Client: The target is a beta-lactamase hydrolase-like protein from Metallibacterium, containing a phosphatase-like domain.

Its sequence, possibly just one domain, is: MTTCAPRCIEGRLYCMGQPEHADLQALARKGVRRVINLRPHSELDWDEAACAATCGLEYVNIPVATPADLDRAHATALHEALQGDAPVLVHCGSANRVGALLALVATWEWGHPPEVALELGRSAGLAALEPAVRVRLGLPLD

The starting design, a 64-residue minibinder, is: SIEEMKRSVDELEAELSRLEREKASPAAFKALQKKMQATHKRIVGKNAELLKEVEELIFELDRQ

A model of the two together, with the target as the first chain:
């Protein structure tokens, strides 16, 4: 059984929680060539880098473990890892950290207004971490 | 007051620990998540140290 289906933004950016081997194979068949994992190695129960390699995928780890990691440096690292023409997978445990960091990238790297960036984060999986994102983007916490 | 906010944060941490020990339902964790978000909202702009503590709890719960 696979986890819930990945969210796809503009046919290029796939966002999801922790994939299984079959998810990586399916995404590779859809043209994905890079996996960006936001989970620290200590959170993983498998050798994901080795699995990605067997699927022909480049593997990048940008660990986001604590709220302090929701900062400019990690947003820049994600922005740089997203470069290229091929579709990319970005994942964490539940997609929450993916949505959070992507919202920061959208404002801090791509120049989107904070409200637009927040909505992009939500479409990528942002849920429980939204208050932390709102604080960093200067948005009210309704 | 700061003392009231600190008490609220301490209660959130205790409740998270209890739910983990009891292997509580997803609904119980979702209810706690809402309490954390409400507490976060009350603390914003008032105490940076307590805000950081609440954010850490939200992160910890999200990783469950």
């Amino acid at each position: 059984m696979t986890t819930c289906a990945p969210r796809c933004i503009e046919g290029r950016l796939y966002c999801m929680g922790q994939p299984e081997h079959a998810d990586l194979q399916a995404l590779a068949r859809k043209g994905v060539r890079r996996v960006i994992n936001l989970r620290p190695h200590s959170e993983l129960d498998w050798d994901e880098a080795a699995c990605a390699a067997t699927c022909g995928l480049e593997y990048v780890n940008i660990p986001v473990a604590t709220p302090a990691d929701l900062d400019r440096a990690h947003a820049t690292a994600l922005h740089e890892a997203l470069q290229g023409d091929a579709p990319v997978l970005v994942h964490c445990g539940s997609a929450n950290r993916v949505g959070a960091l992507l919202a920061l990238v959208a404002t801090w790297e791509w120049g989107h207004p904070p409200e637009v960036a927040l909505e992009l984060g939500r479409s990528a999986g942002l849920a429980a971490l939204e208050p932390a994102v709102r604080v960093r983007l200067g948005l009210p916490l309704d | 007051s700061i003392e009231e906010m600190k008490r609220s944060v301490d209660e959130l941490e205790a409740e998270l620990s209890r739910l983990e020990r009891e292997k509580a339902s997803p609904a119980a964790f979702k209810a706690l998540q809402k309490k954390m978000q409400a507490t976060h909202k009350r603390i914003v702009g008032k105490n940076a140290e307590l805000l950081k503590e609440v954010e850490e709890l939200i992160f910890e719960l999200d990783r469950q």

What is the site like?

Consultant: It combines nonpolar patches, around target Pro67 and from Ala128 to Leu141, with polar residues including Glu43, Ser94, Asn96, Arg97 and Arg136. The binder's second helix lies along target Ala128 and Pro131, while its third reaches Pro67 and the polar groups. All structures and binding effects discussed here are computed predictions, not measurements.

Client: What does H40Y do in the binder's second helix?

Consultant: The candidate ranks about level with the start, which remains the incumbent, the best design so far. Histidine touches target Pro131, and the larger tyrosine also reaches Val135 and Leu141, without evident benefit.

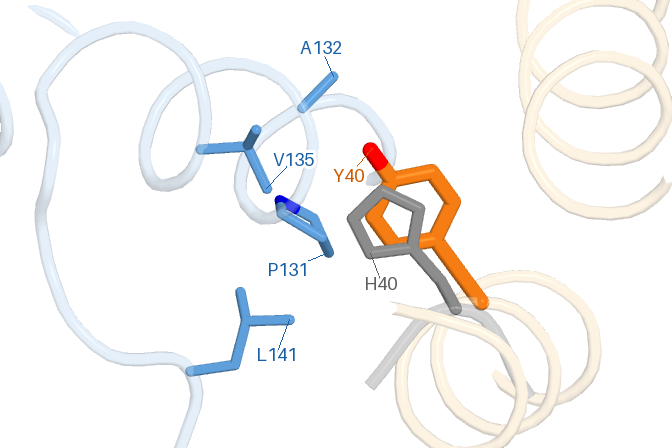
H40Y beside target Pro131, Val135 and Leu141, with the old side chain gray, the new one orange and target residues blue. Here and below, any dashes link polar atoms that lie close in one sampled model; a bond that most other predictions lack is treated as absent in the text.

Client: And E55Q with E56D, in the third helix?

Consultant: That pair ranks lower. Both glutamates rest against target Pro67, and binder Glu55 forms a salt bridge with target Arg136. The candidate has no reliable placement. Losing the charge pair may be responsible, though shortening residue 56 could also matter.

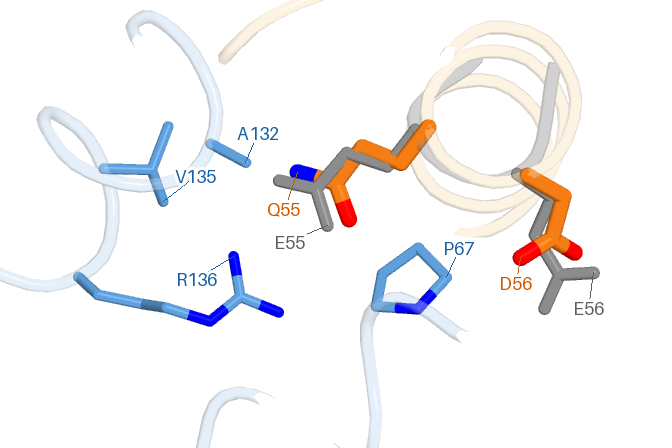
E55Q and E56D with target Pro67, Ala132, Val135 and Arg136.

Client: What about Q33E in the second helix, with E56S?

Consultant: It scores about the same, so neither mutation is kept. Binder residue 33 still meets target Ala128, while the small serine only grazes target Pro67. Glutamate therefore seems dispensable at binder position 56.

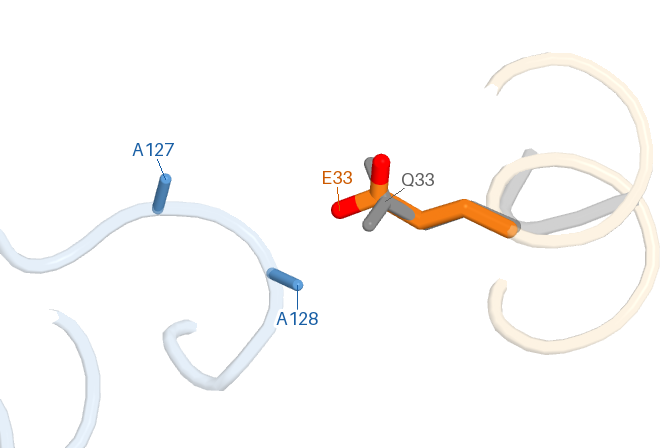
Q33E next to target Ala127 and Ala128.

Client: How do E55P and F59I fare, both in the third helix?

Consultant: They score far below the incumbent. There, binder Phe59 nestles among target Ala65, Thr66, Pro67, Leu70, Arg97 and Leu129, but the candidate's position is uncertain. Proline cannot pair with target Arg136 and tends to disrupt helices, a plausible cause that is not separated from the isoleucine's effect.

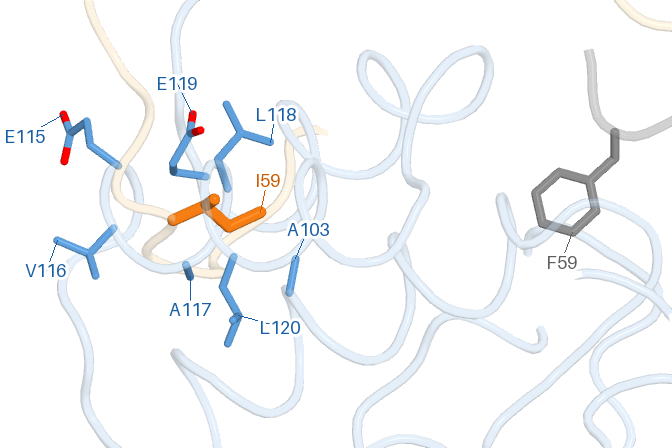
F59I, with the candidate laid onto the earlier design's pose and target Ala103 and Glu115 through Leu120 drawn.

Client: What happens with E60R alone?

Consultant: It ranks higher and becomes the incumbent. Neither side chain at this third-helix position keeps steady contact with the target, so contacts don't explain the gain. The change in charge might act indirectly.

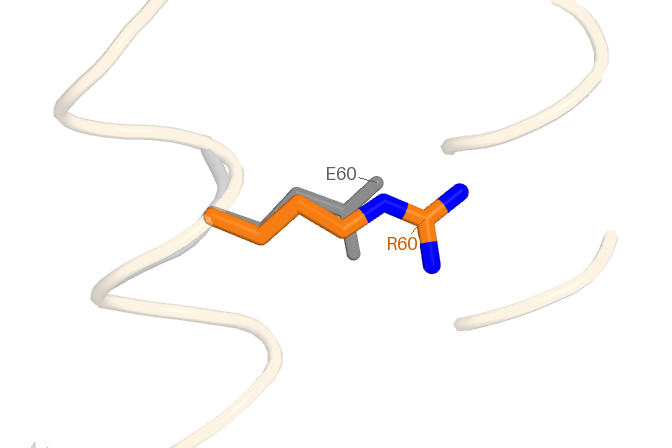
E60R, with no target residue near enough to draw.

Client: With Arg60 in place, how about Q33R and D62E?

Consultant: By the model, that candidate is far less likely to bind. Binder Gln33 touches target Ala128, and the third helix's Asp62 hydrogen-bonds to target Ser94 and Asn96. No dependable arrangement emerges after the mutations. Glutamate keeps the charge but may be too long for those bonds, and the arginine could also contribute.

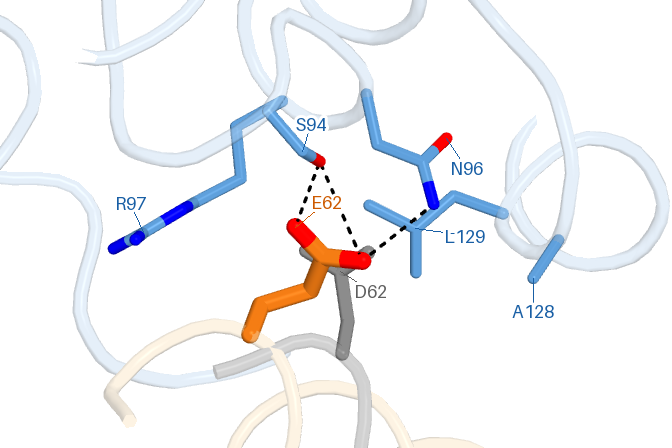
D62E among target Ser94, Asn96, Arg97 and Leu129.

Client: And L51F, early in the third helix?

Consultant: The ranking hardly moves, and leucine stays. It has no steady target contact here, whereas phenylalanine reaches target Pro131 and Val135. However, hydrogen bonds from binder Gln37 to target Ala128 and from binder Asp62 to target Asn96 disappear, perhaps offsetting the added packing.

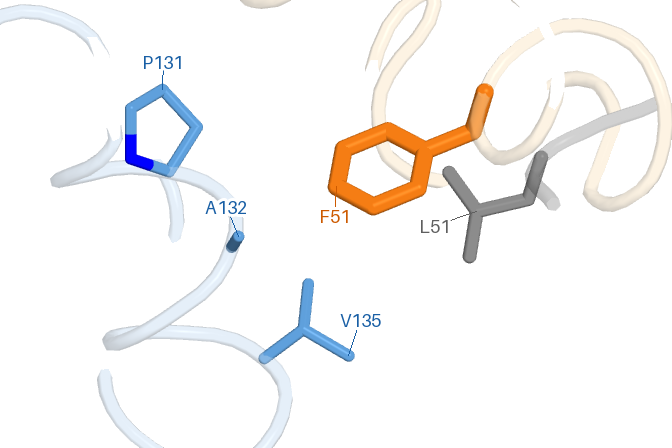
L51F with target Pro131, Ala132 and Val135.

Client: What do Q33F and D62W give?

Consultant: A candidate that ranks far lower. It cannot be placed with confidence, so the rings' contacts are unknown. Tryptophan is probably too bulky to replace aspartate against target Ser94 and Asn96, and it lacks the carboxylate. Phenylalanine replacing the glutamine beside target Ala128 may share the blame.

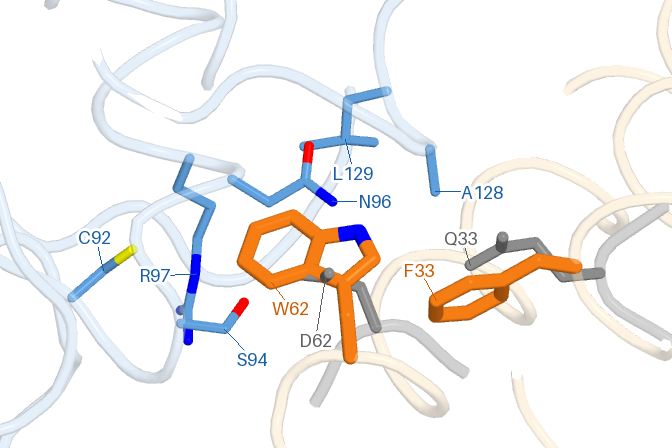
D62W and Q33F with target Ser94, Asn96, Arg97 and Ala128.

Client: How about V44H, in the loop after the second helix, with K52T in the third?

Consultant: This pair scores far above the incumbent, and both mutations carry forward. Valine touches only target Leu141, while histidine spans Val135 too. Threonine brushes target Pro67, where lysine had no steady contact. Binder His40 also gains target Leu141, although binder Gln37 loses its hydrogen bond to target Ala128. Fuller coverage of the nonpolar patch may help, but neither mutation can be credited alone.

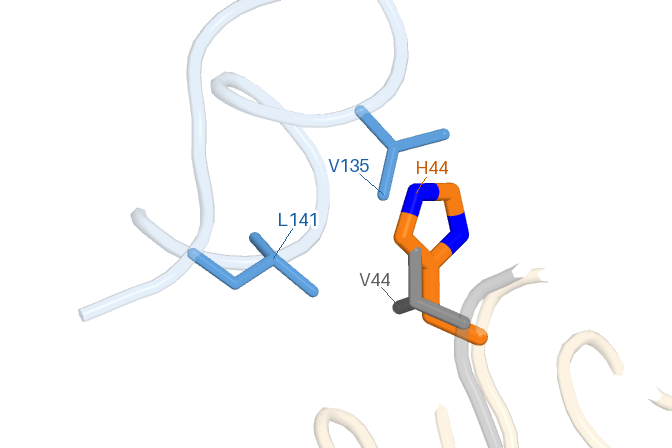
V44H beside target Val135 and Leu141.

Client: From there, what about H40M and T52G?

Consultant: They rank roughly even with the incumbent, which stands. Methionine keeps target Pro131 but gives up Leu141, and glycine loses the faint touch on target Pro67. Those particular contacts appear not to be essential.

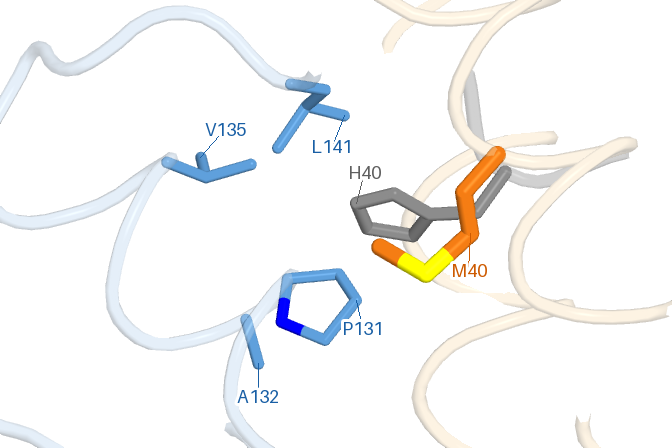
H40M with target Pro131, Ala132, Val135 and Leu141.

Client: And H44D with F59D?

Consultant: Binding becomes far less likely, by the model. The old rings cover largely nonpolar target surface, at Val135 and Leu141 for binder position 44 and around Pro67 and Leu129 for position 59. The candidate finds no convincing fit, possibly because burying a carboxylate at either spot means stripping away its water.

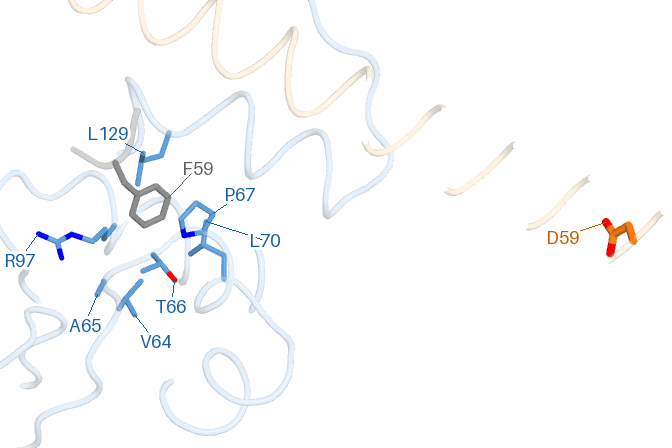
F59D, with the candidate laid onto the earlier design's pose, near target Pro67, Leu70, Arg97 and Leu129.

Client: What comes of Q33L and E56V?

Consultant: They score far below the incumbent. The original residues touch target Ala128 and Pro67 respectively, and the new contacts are unresolved. Both positions tolerate the earlier polar replacements, so exposed hydrophobic groups or valine's poor helix preference might be the trouble.

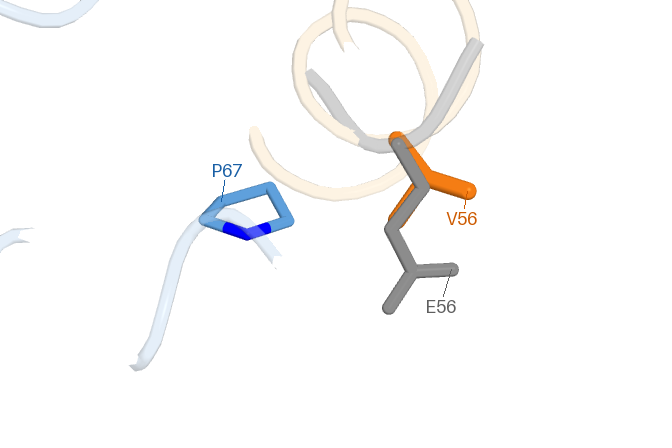
E56V beside target Pro67.

Client: How does H40Y do on the present incumbent?

Consultant: Here it ranks far lower. Tyrosine retains histidine's contacts with target Pro131 and Leu141 and adds Val135, which doesn't account for the drop. Since the same mutation is neutral in the starting design, its effect seems to depend on the surrounding sequence.

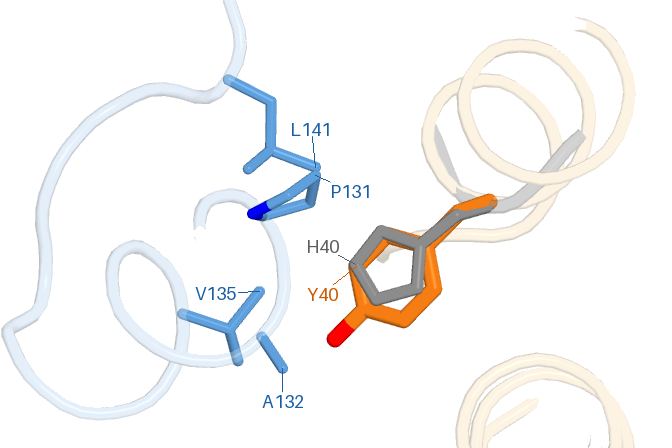
H40Y with target Pro131, Ala132, Val135 and Leu141.

Client: What about F59I with R63W, near the binder's end?

Consultant: That candidate also ranks far lower. In the incumbent, binder Arg63 lies against target Glu43 and binder Phe59 sits between target Pro67 and Leu129, but the replacements have no trustworthy placement. Swapping a positive side chain for a bulky ring beside an acid may hurt, though the two effects aren't separated.

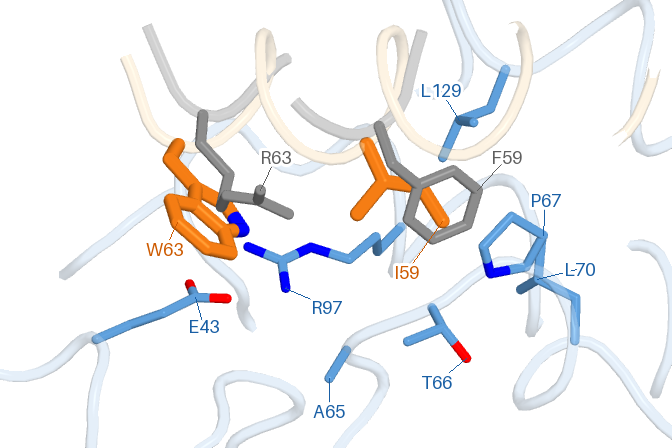
F59I and R63W with target Glu43, Pro67, Arg97 and Leu129.

Client: And I58M, in the third helix?

Consultant: It scores above the incumbent and replaces it. Isoleucine touches target Leu129, while methionine meets Pro131 instead. Its flexible, unbranched chain may follow this nonpolar surface more comfortably.

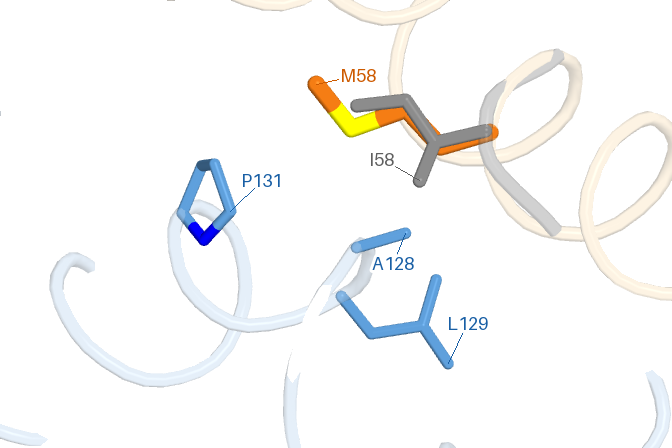
I58M near target Ala128, Leu129 and Pro131.

Client: What happens when H40Y and F59I are then combined?

Consultant: The candidate is more likely to bind, by the model, and both mutations are kept. Tyrosine adds target Ala132 and Val135 to Pro131 and Leu141. Isoleucine retains phenylalanine's partners except target Leu70. Binder Gln37 gains hydrogen bonds to the target backbone at Ala127 and Ala128, while binder Asp62 and Arg63 lose theirs to target Asn96 and Ala65 respectively. Enlarging one side chain and shrinking another may let the helices settle differently, possibly helped by binder Met58.

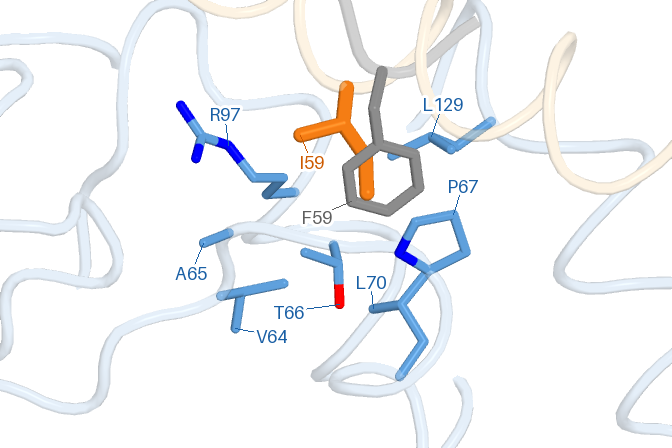
F59I among target Ala65, Thr66, Pro67, Leu70, Arg97 and Leu129.

Client: How does Y40R compare?

Consultant: It scores far below the incumbent. Tyrosine lies across target Pro131, Ala132, Val135 and Leu141, and with arginine the binder has no well-defined position. That nonpolar patch probably accommodates a charged group poorly.

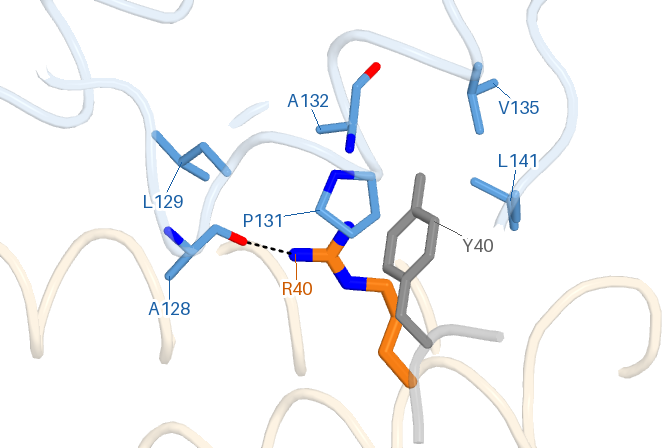
Y40R with target Pro131, Ala132, Val135 and Leu141.

Client: And T52V?

Consultant: It ranks about the same, so threonine stays. Both similarly shaped side chains only skim target Pro67, suggesting that the hydroxyl matters little.

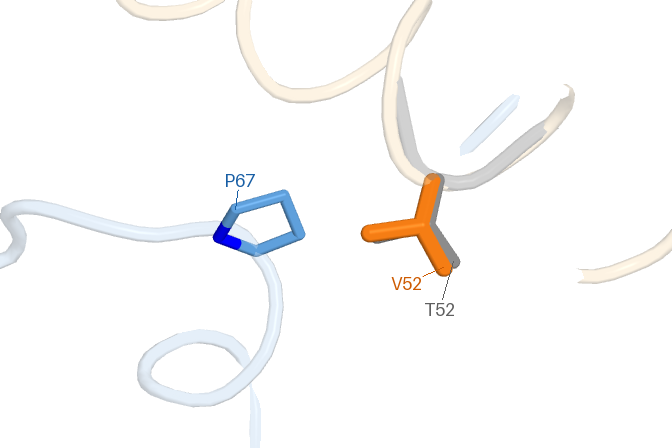
T52V beside target Pro67.

Client: Which design is best overall?

Consultant: The one carrying H40Y, V44H, K52T, I58M, F59I and E60R. It ranks far higher than the start, and its interface is predicted with confidence.

Its sequence is: SIEEMKRSVDELEAELSRLEREKASPAAFKALQKKMQATYKRIHGKNAELLTEVEELMIRLDRQ

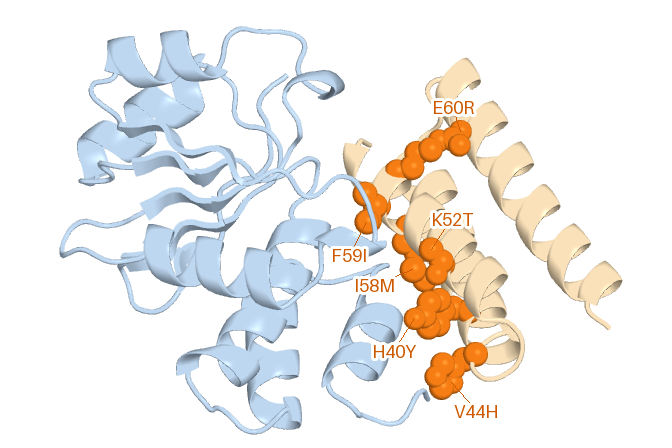
The whole final complex, with the target pale blue, the binder pale orange and side chains that differ from the start as orange spheres.

Client: So what does this target want from a binder?

Consultant: The predictions favor uncharged side chains over its nonpolar patches. Binder Tyr40 and His44 cover target Val135 and Leu141, flexible binder Met58 lies across target Ala128, Leu129 and Pro131, and hydrophobic binder Ile59 sits by target Pro67. Tyrosine at 40 is favored only in the company of Met58 and Ile59, so these positions are best judged together.

They also favor keeping the polar partners. In the final model, binder Asp62 hydrogen-bonds to the target backbone at Gly93, Ser94 and Asn96 and pairs with target Arg97. Binder Glu55 and Arg63 form salt bridges with target Arg136 and Glu43 respectively, and binder Gln37 bonds to the target backbone at Ala127 and Ala128. Binder position 52 is more forgiving, accepting threonine, valine or glycine.

The clearest thing to avoid in the binder is arginine at 40. Paired mutations argue more tentatively against aspartate at 44 or 59, larger residues at 62, losing the charge at 55 or 63, proline within the third helix, and hydrophobic replacements at 33 and 56.